# Computed Mutations of an Antibody Fv Against Calhepatin

Target sequence, calhepatin from the lungfish Lepidosiren paradoxus: SADEQKLRERFEALDKDKSGTLSVDELYEGVHAVHPKVSRNDIVKIIEKVDTNKDGQVSWQEFIEAFKRLADLKL

Starting antibody, heavy and light variable domains: VH: EVQLVESGAEVVKPGASVKMSCKASGYTFTDFNIHWIKQTPGQGLEWIGAIYPKDGTTSYTQKFKVKATLTSDKSSSTAYMQLSSLTSEDSAVYFCARDYGNKGGFIAYWGQGTSVTVSS VL: DIVMTQSPASLTVSLGQRATISCRASKSVKDGNDYLLHWYQQRPGQPPKLLIYLASELRSGVPARFNGSGSGTDFTLNIHPVEEEDAATYYCQHEENNLYTFGSGTKLEIK

The two are predicted to dock like this:
Amino acid sequence: SADEQKLRERFEALDKDKSGTLSVDELYEGVHAVHPKVSRNDIVKIIEKVDTNKDGQVSWQEFIEAFKRLADLKL
Amino acid sequence: EVQLVESGAEVVKPGASVKMSCKASGYTFTDFNIHWIKQTPGQGLEWIGAIYPKDGTTSYTQKFKVKATLTSDKSSSTAYMQLSSLTSEDSAVYFCARDYGNKGGFIAYWGQGTSVTVSS
Amino acid sequence: DIVMTQSPASLTVSLGQRATISCRASKSVKDGNDYLLHWYQQRPGQPPKLLIYLASELRSGVPARFNGSGSGTDFTLNIHPVEEEDAATYYCQHEENNLYTFGSGTKLEIK
């Protein structure tokens, strides 16, 4: 979707080392730009559940999953 | 997988110092704080302090500011705690642990603990 | 400095029943819409394990029979139904200004 493309572009811009992953802080920055009412704690709640390798880094796949869950929570 | 592997048990004399290690793997070492927690038999968990390996910033509970020194080595992904001027009250299990980048204020991953016994 | 008081210090609960453990903070632990109050389980001979974070959020992989609730200064960990592997000591914890404080601990024994 258009929203996913915008988030993908933000994800890639924040991924300065081109690792394919973002930290919780970088993810928060990207999501907050689209959803200003989302807190850092909200991101932690989502990422703690979707960070499957538990390293605190989020791939694009994990990022879009976290975003979808966040949208469901904030309606 | 995130792992924190602590150094082995120590038996030391009063007045001495001990330095224990916490080897981290499975994540980017500089992205998260390493915490140190004391547990004595019959007493609960006491937070000692934490270090942020990216810049070496430390924080300590007042009780431990003189007793404990936290350092880290980015190249080996290892955090260290030195305890000085040991007494029998320092006999305990010491855990290292990782948070979530000081987000949410909780401690997510724990090492297996280092037992320190101070004997005369 | 914040003080975290747990009650009871110990309790014995029959298998299948409810265990209720309280944690009271000497001041509010509120951070926005969340409470910075977390629960840990420590089985004998093991390191502590995070169960509940932000008062009520269940950590991934933790069974649904664990439940955290509360607000402001008064928080509760409920375990229902209690199982044999739940025999452990439970700690609450708060963080403020990079200082971490654990509660006194509650030992749960299973009859």

Every structure and every binding outcome below came from a structure prediction model; none was measured in an assay. Residues are numbered sequentially along each chain.

Calhepatin belongs to the EF-hand family of calcium-binding proteins. The modelled site combined helical residues, among them Val24, Asp25, Arg40, Asn41, Val44, Lys45, Ile47 and Glu48, with a loop running from Asp51 to Gly56. It therefore offered a small nonpolar patch (Val24, Val44, Ile47) surrounded by charges of both signs.

In the starting design, heavy Tyr100, in CDR-H3, lay against all three patch residues and hydrogen-bonded to target Asp51. Heavy Tyr109 contacted target Lys54. On the light chain, Asp34 formed a salt bridge with target Lys45, Arg59 formed one with target Glu48, and Glu57 formed one with target Lys49. This design was the first reference.

## Trial 1: heavy N102R

The mutation replaced heavy Asn102, in CDR-H3, with arginine. The asparagine had made no lasting contact with the target.

When N102R was introduced into the reference, predicted binding to the target was improved. The design became the new reference.

Arg102 lay against target Asp25, and its backbone hydrogen-bonded to the same residue. Heavy Asp31 now sat near target Glu26, which is also negative. The likely reason for the gain was attraction between the positive arginine and the negative aspartate, although no salt bridge was modelled.

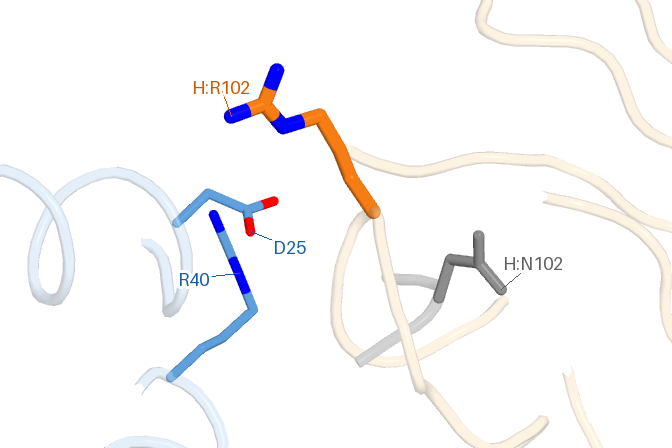
Close-up of heavy N102R, with the old side chain in gray, the new one in orange, and target residues Asp25 and Arg40 in blue. Throughout, dashed lines are the polar contacts of just the one model drawn; the text follows the consensus of the predictions, so the two can differ.

## Trial 2: heavy Y100G

The mutation replaced heavy Tyr100, in CDR-H3, with glycine. In the reference, the tyrosine ring touched target Val24, Val44, Ile47, Glu48 and Gly56, and the residue hydrogen-bonded to target Asp51.

With Y100G, predicted binding to the target got much worse. The reference was kept.

The model no longer gave a reliable arrangement of the two proteins, so no new contacts could be read. Glycine has no side chain, and the probable cause was loss of the aromatic ring that had covered the nonpolar patch.

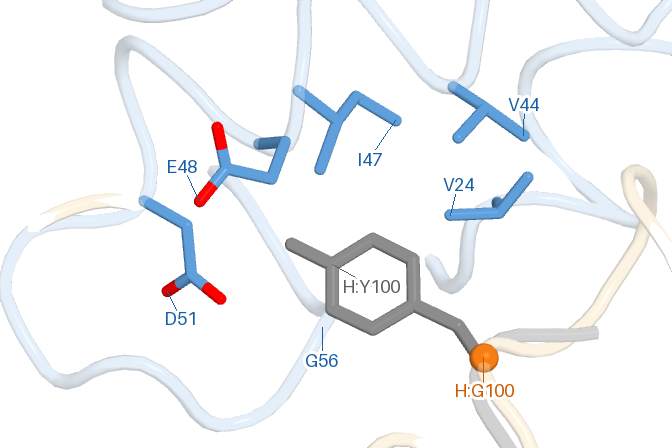
Close-up of heavy Y100G, laid onto the earlier design's pose, with target residues Val24, Val44, Ile47, Glu48, Asp51 and Gly56.

## Trial 3: heavy D31N and heavy Y109R

Two mutations were made together. Heavy Asp31, in CDR-H1, sat near the similarly charged target Glu26 and became asparagine. Heavy Tyr109, in CDR-H3, touched target Lys54 and hydrogen-bonded to its backbone; it became arginine.

Where D31N and Y109R were made, the binder's predicted affinity climbed. The double mutant became the new reference.

Asn31 hydrogen-bonded to target Asp17, and Arg109 to the backbone of target Asn53. Heavy Tyr100 gained contact with target Asp55 and a hydrogen bond to the backbone of target Glu48, and light Arg59 reached target Lys54, while heavy Phe106 lost target Val44. Both mutations made the binder less negative, which may suit the acidic residues nearby, but this trial could not separate their effects.

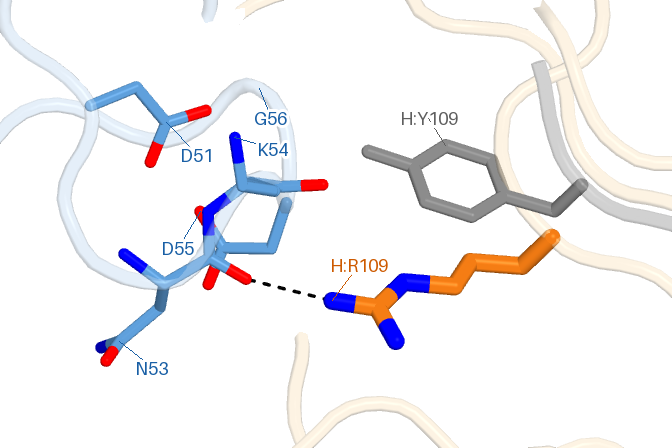
Close-up of heavy Y109R, with target residues Asp51, Asn53, Lys54, Asp55 and Gly56.

## Trial 4: heavy R109Y

This single mutation returned heavy position 109 to tyrosine while keeping Asn31. In the reference, Arg109 hydrogen-bonded to the backbone of target Asn53.

When R109Y was introduced into the reference, predicted binding to the target was weakened. The reference was kept.

Tyr109 resumed its contact with target Lys54 and the hydrogen bond to that residue's backbone, and heavy Phe106 regained target Val44. Heavy Tyr100 lost its contact with target Asp55 and its hydrogen bond to the backbone of Glu48, and light Arg59 lost its salt bridge with Glu48. The recovered contacts apparently did not repay the lost polar ones. The result also isolated position 109: with Asn31 present, arginine was preferred to tyrosine.

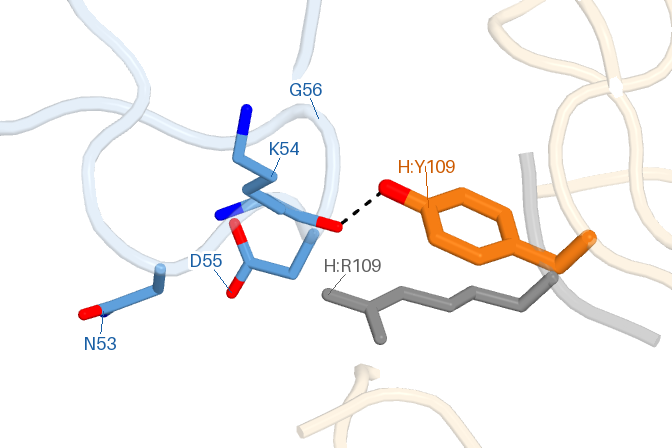
Close-up of heavy R109Y, with target residues Asn53, Lys54, Asp55 and Gly56.

## Trial 5: heavy K103V and heavy R109Y

Two CDR-H3 mutations were combined. Heavy Lys103, which lay against target Arg40, became valine, and heavy Arg109, bonded to the backbone of target Asn53, became tyrosine.

With K103V and R109Y together, predicted binding to the target got worse. The reference was kept.

Val103 touched target Val24, Asp25, Tyr28, Arg40 and Val44, and its backbone hydrogen-bonded to Asp25. Tyr109 returned to target Lys54. Heavy Tyr100 lost target Ile47, target Asp55 and its bond to the backbone of Glu48. Because R109Y alone had also been unfavorable, it probably contributed here, and the valine's wider contacts did not compensate.

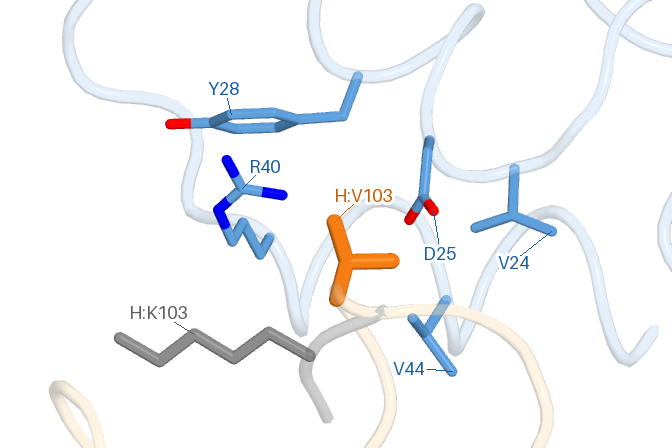
Close-up of heavy K103V, with target residues Val24, Asp25, Tyr28, Arg40 and Val44.

## Trial 6: heavy K103Q and heavy R109W

The same two positions were changed again. Heavy Lys103, against target Arg40, became glutamine, and heavy Arg109, bonded to the backbone of target Asn53, became tryptophan.

Where K103Q and R109W were made, the binder's predicted affinity slipped. The reference was kept.

Gln103 still rested against target Arg40. Trp109 spread over target Lys54, Asp55 and Gly56 and hydrogen-bonded to the backbone of Lys54. Heavy Tyr100 lost target Ile47 and its hydrogen bond to Asp51, though it gained one to the side chain of Glu48. The disturbance at Tyr100 may explain the loss, but the two mutations were not separated.

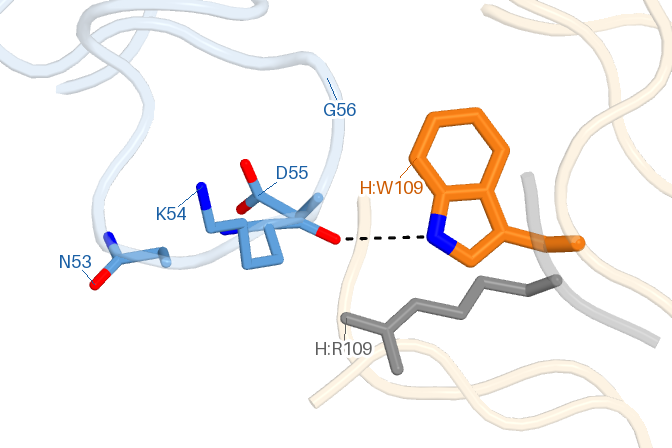
Close-up of heavy R109W, with target residues Asn53, Lys54, Asp55 and Gly56.

## Trial 7: heavy N31A and heavy R98T

Heavy Asn31, in CDR-H1, hydrogen-bonded to target Asp17 and became alanine. Heavy Arg98, in CDR-H3, hydrogen-bonded to the backbone of target Asp55 and became threonine.

When N31A and R98T were introduced into the reference, predicted binding to the target was greatly weakened. The reference was kept.

The model could not place the partners dependably, so neither new residue had readable contacts. Alanine cannot form a side-chain hydrogen bond, and threonine is shorter than arginine and uncharged; either change could have contributed, and the trial did not show which mattered more.

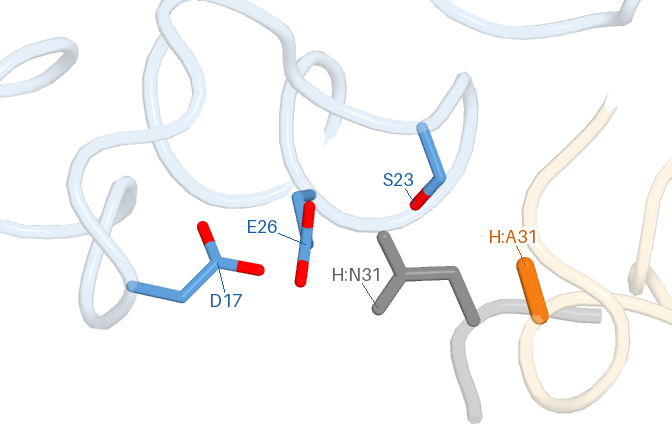
Close-up of heavy N31A, with target residues Asp17, Ser23 and Glu26.

## Trial 8: heavy N31D and light L36F

Heavy Asn31, bonded to target Asp17, became aspartate. Light Leu36, in CDR-L1, only grazed target Asn41 and became phenylalanine.

With N31D and L36F, predicted binding to the target got much worse. The reference was kept.

Again, no trustworthy arrangement emerged. Aspartate brings negative charge back toward target Asp17 and Glu26, which is unfavorable in principle. Yet earlier designs had carried Asp31 and still been placed on the target, so the larger ring at light position 36 may have shared in the loss. The cause remained unresolved.

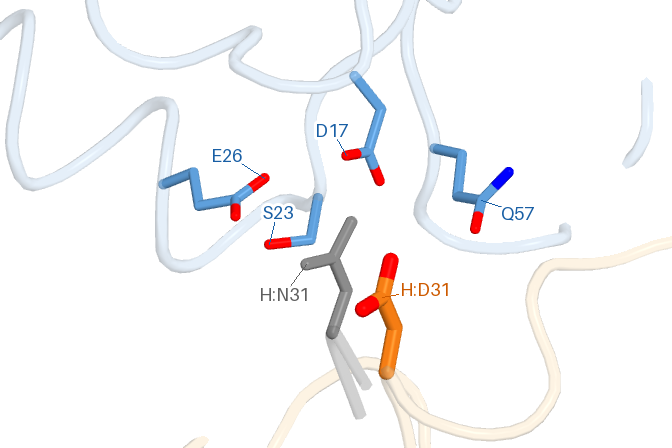
Close-up of heavy N31D, with target residues Asp17, Ser23, Glu26 and Gln57.

## Trial 9: heavy K103V

Here heavy Lys103 alone became valine, with Arg109 left in place. The lysine lay against target Arg40.

Where K103V was made, the binder's predicted affinity was preserved. With no clear gain, the reference was kept.

Val103 also lay against target Arg40 and reached nothing further. The side chain lost its positive charge beside a positive target residue, but the similar contacts probably left little net difference.

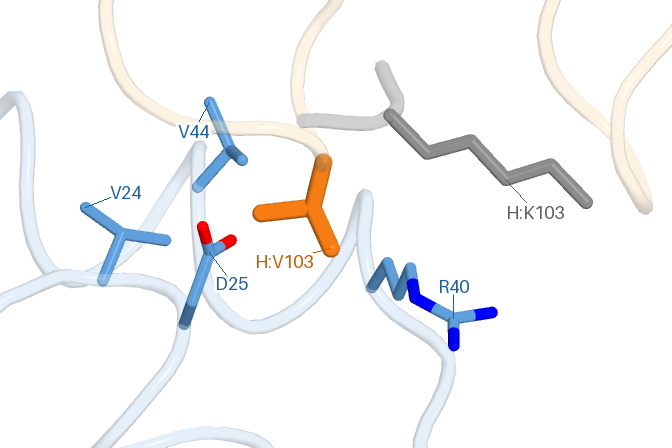
Close-up of heavy K103V, with target residues Val24, Asp25, Arg40 and Val44.

## Trial 10: heavy Y27F and light Y53H

Heavy Tyr27, in CDR-H1, made only glancing contact with target Gln57 and became phenylalanine. Light Tyr53, a framework residue beside CDR-L2, touched target Val44, Lys45 and Glu48, hydrogen-bonded to Glu48, and became histidine.

When Y27F and Y53H were introduced into the reference, predicted binding to the target was greatly weakened. The reference was kept.

No dependable complex was modelled. Y27F removes only a hydroxyl group, whereas Y53H replaces a large aromatic residue that had several contacts. The light-chain mutation is thus the likelier main cause, though neither was tested alone.

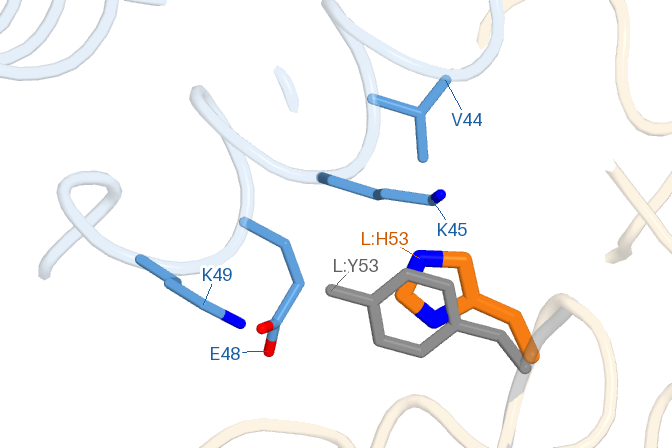
Close-up of light Y53H, laid onto the earlier design's pose, with target residues Val44, Lys45, Glu48 and Lys49.

## Trial 11: heavy K103P and heavy R109Y

Heavy Lys103, against target Arg40, became proline. Heavy Arg109, bonded to the backbone of target Asn53, became tyrosine.

With K103P and R109Y, predicted binding to the target got worse. The reference was kept.

Pro103 touched target Arg40 and Val44, and Tyr109 returned to Lys54. Heavy Phe106 gained Val44, but heavy Tyr100 lost Val44, Asp55 and its bond to the backbone of Glu48. R109Y had been unfavorable by itself and probably contributed; the effect of proline could not be isolated.

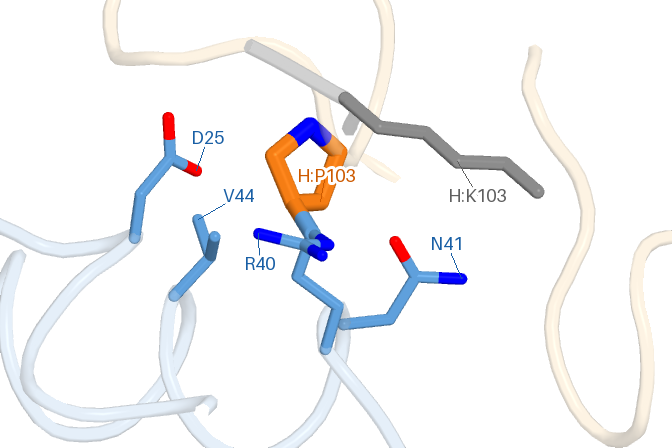
Close-up of heavy K103P, with target residues Asp25, Arg40, Asn41 and Val44.

## Trial 12: heavy N31Y and heavy F106N

Heavy Asn31, bonded to target Asp17, became tyrosine. Heavy Phe106, in CDR-H3, lightly touched target Val44 and Glu48 and became asparagine.

Where N31Y and F106N were made, the binder's predicted affinity slipped sharply. The reference was kept.

The model offered no reliable complex. Tyrosine is much bulkier than asparagine, while F106N puts a polar group where a nonpolar ring had been near Val44. Either could have been harmful, and the trial did not distinguish them.

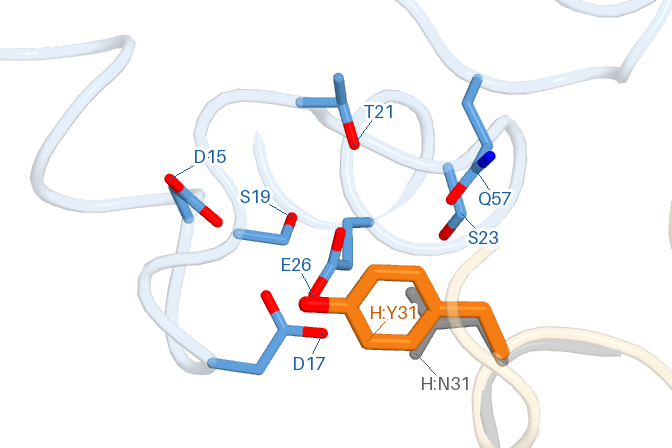
Close-up of heavy N31Y, laid onto the earlier design's pose, with target residues Asp15, Asp17, Ser19, Thr21, Ser23, Glu26 and Gln57.

## Trial 13: heavy G104S and light D31G

Heavy Gly104, in CDR-H3, brushed target Asn41 and became serine. Light Asp31, in CDR-L1, hydrogen-bonded to target Asn41 and became glycine.

When G104S and D31G were introduced into the reference, predicted binding to the target was left essentially unchanged. The reference was kept.

Ser104 made no lasting contact, and Gly31 kept only a slight touch on Asn41. Light Arg59 lost its salt bridge with target Glu48, while heavy Thr28 gained a hydrogen bond to target Asp17 and heavy Phe106 gained Val44. These gains and losses may have offset one another.

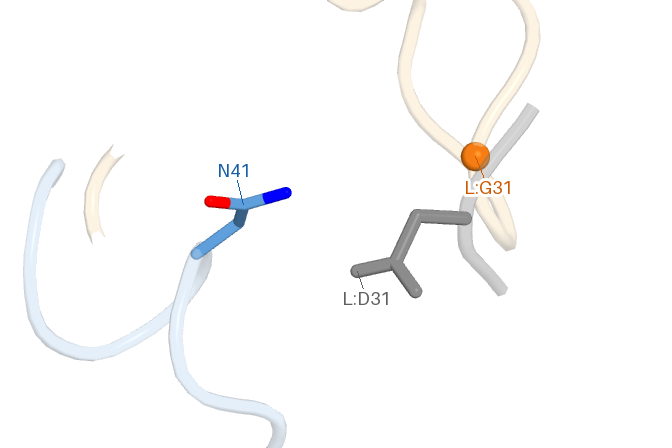
Close-up of light D31G, with target residue Asn41.

## Trial 14: heavy K103V and light L54F

Heavy Lys103, against target Arg40, became valine. Light Leu54, in CDR-L2, touched target Asn41 and Lys45 and became phenylalanine.

With K103V and L54F, predicted binding to the target got better. The double mutant became the new reference.

Val103 now touched target Val24, Tyr28, Arg40 and Val44, with backbone hydrogen bonds to Asp25 and Arg40. Phe54 lay against Arg40, Asn41 and Val44. Heavy Arg109 lost its bond to the backbone of Asn53, so some earlier contacts were given up. K103V alone had been neutral, which suggests that the larger aromatic ring at light position 54 was needed for the gain, either by itself or in partnership with the valine.

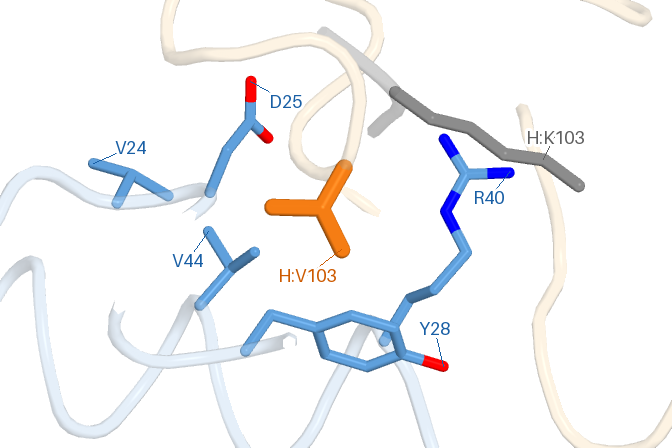
Close-up of heavy K103V, with target residues Val24, Asp25, Tyr28, Arg40 and Val44.

## Trial 15: light R59S

The mutation replaced light Arg59, in CDR-L2, with serine. The arginine lay against target Glu48 and formed a salt bridge with it, despite having the similarly charged target Lys54 nearby.

Where R59S was made, the binder's predicted affinity slipped. The reference was kept.

Ser59 hydrogen-bonded to Glu48. Light Asp31 gained a salt bridge with target Arg40, but light Glu57 lost its contacts with Asn41. The likely reason was that a short, neutral side chain could not replace the arginine's charge pairing with Glu48.

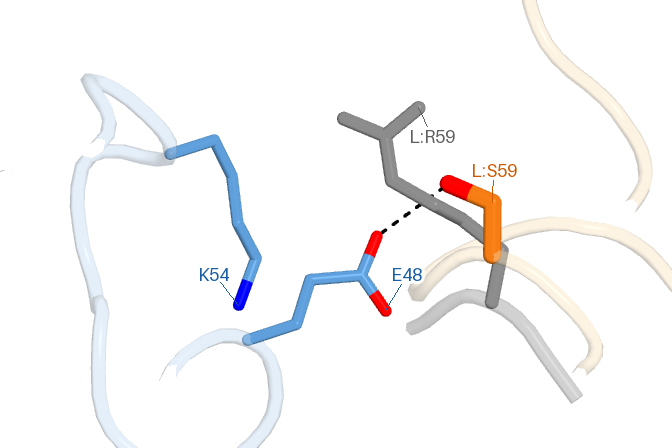
Close-up of light R59S, with target residues Glu48 and Lys54.

## Trial 16: light D34L

The mutation replaced light Asp34, in CDR-L1, with leucine. The aspartate touched target Ser39 and Arg40 and hydrogen-bonded to Ser39 and to the backbones of Arg40 and Asn41.

When D34L was introduced into the reference, predicted binding to the target was greatly weakened. The reference was kept.

Leu34 rested against Asn41 only. Heavy Asn31 regained its bond to target Asp17, but heavy Arg102 lost its backbone bond to Arg40. Leucine can neither form side-chain hydrogen bonds nor carry a charge, which probably made it a poor substitute here.

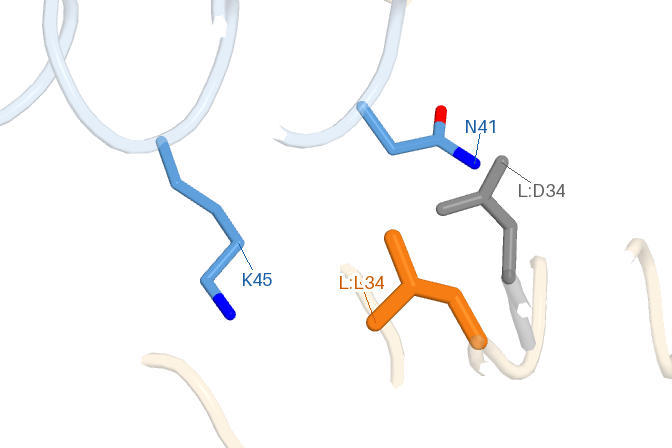
Close-up of light D34L, with the old binder laid onto the new pose and target residues Asn41 and Lys45.

## Final design

The best design overall was the double mutant from Trial 14. It carried heavy D31N, N102R, K103V and Y109R and light L54F, and its predicted binding was far better than that of the starting antibody.

Final antibody, heavy and light variable domains: VH: EVQLVESGAEVVKPGASVKMSCKASGYTFTNFNIHWIKQTPGQGLEWIGAIYPKDGTTSYTQKFKVKATLTSDKSSSTAYMQLSSLTSEDSAVYFCARDYGRVGGFIARWGQGTSVTVSS VL: DIVMTQSPASLTVSLGQRATISCRASKSVKDGNDYLLHWYQQRPGQPPKLLIYFASELRSGVPARFNGSGSGTDFTLNIHPVEEEDAATYYCQHEENNLYTFGSGTKLEIK

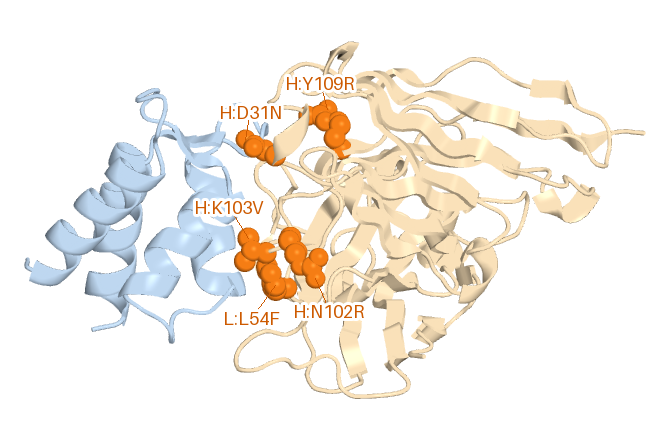
The whole final complex, with the target in pale blue, the binder in pale orange, and the side chains that differ from the start as orange spheres.

## What this target wants from a binder

The predictions favored a large aromatic side chain at the nonpolar patch. Heavy Tyr100 filled that role, and glycine there was strongly disfavored. Phenylalanine at light position 54 appeared to extend the nonpolar contact to target Val44, although its gain was seen only alongside K103V. At heavy position 103, lysine and valine were about equal when compared alone; glutamine and proline were tried only with changes at position 109.

Charge placement mattered as well. The predictions favored arginine at heavy position 102, near target Asp25, and at light position 59, opposite target Glu48. They favored aspartate at light position 34, where it bonded around target Ser39 to Asn41; leucine was strongly disfavored. Arginine was also preferred to tyrosine at heavy position 109, and tryptophan fared poorly there in combination, but Arg109 had no listed contact in the final design, so its role is uncertain.

Other positions call for caution. Heavy Asn31, Arg98, Tyr27 and Phe106 and light Tyr53 and Leu36 were changed only in pairs that weakened predicted binding severely, so the culprits remain unknown. Light Asp31 seemed more tolerant, since glycine there, together with heavy G104S, was nearly neutral. Overall, the predictions favor keeping the central aromatic ring and matching charges to their partners, and they advise against small or nonpolar replacements where those contacts are made.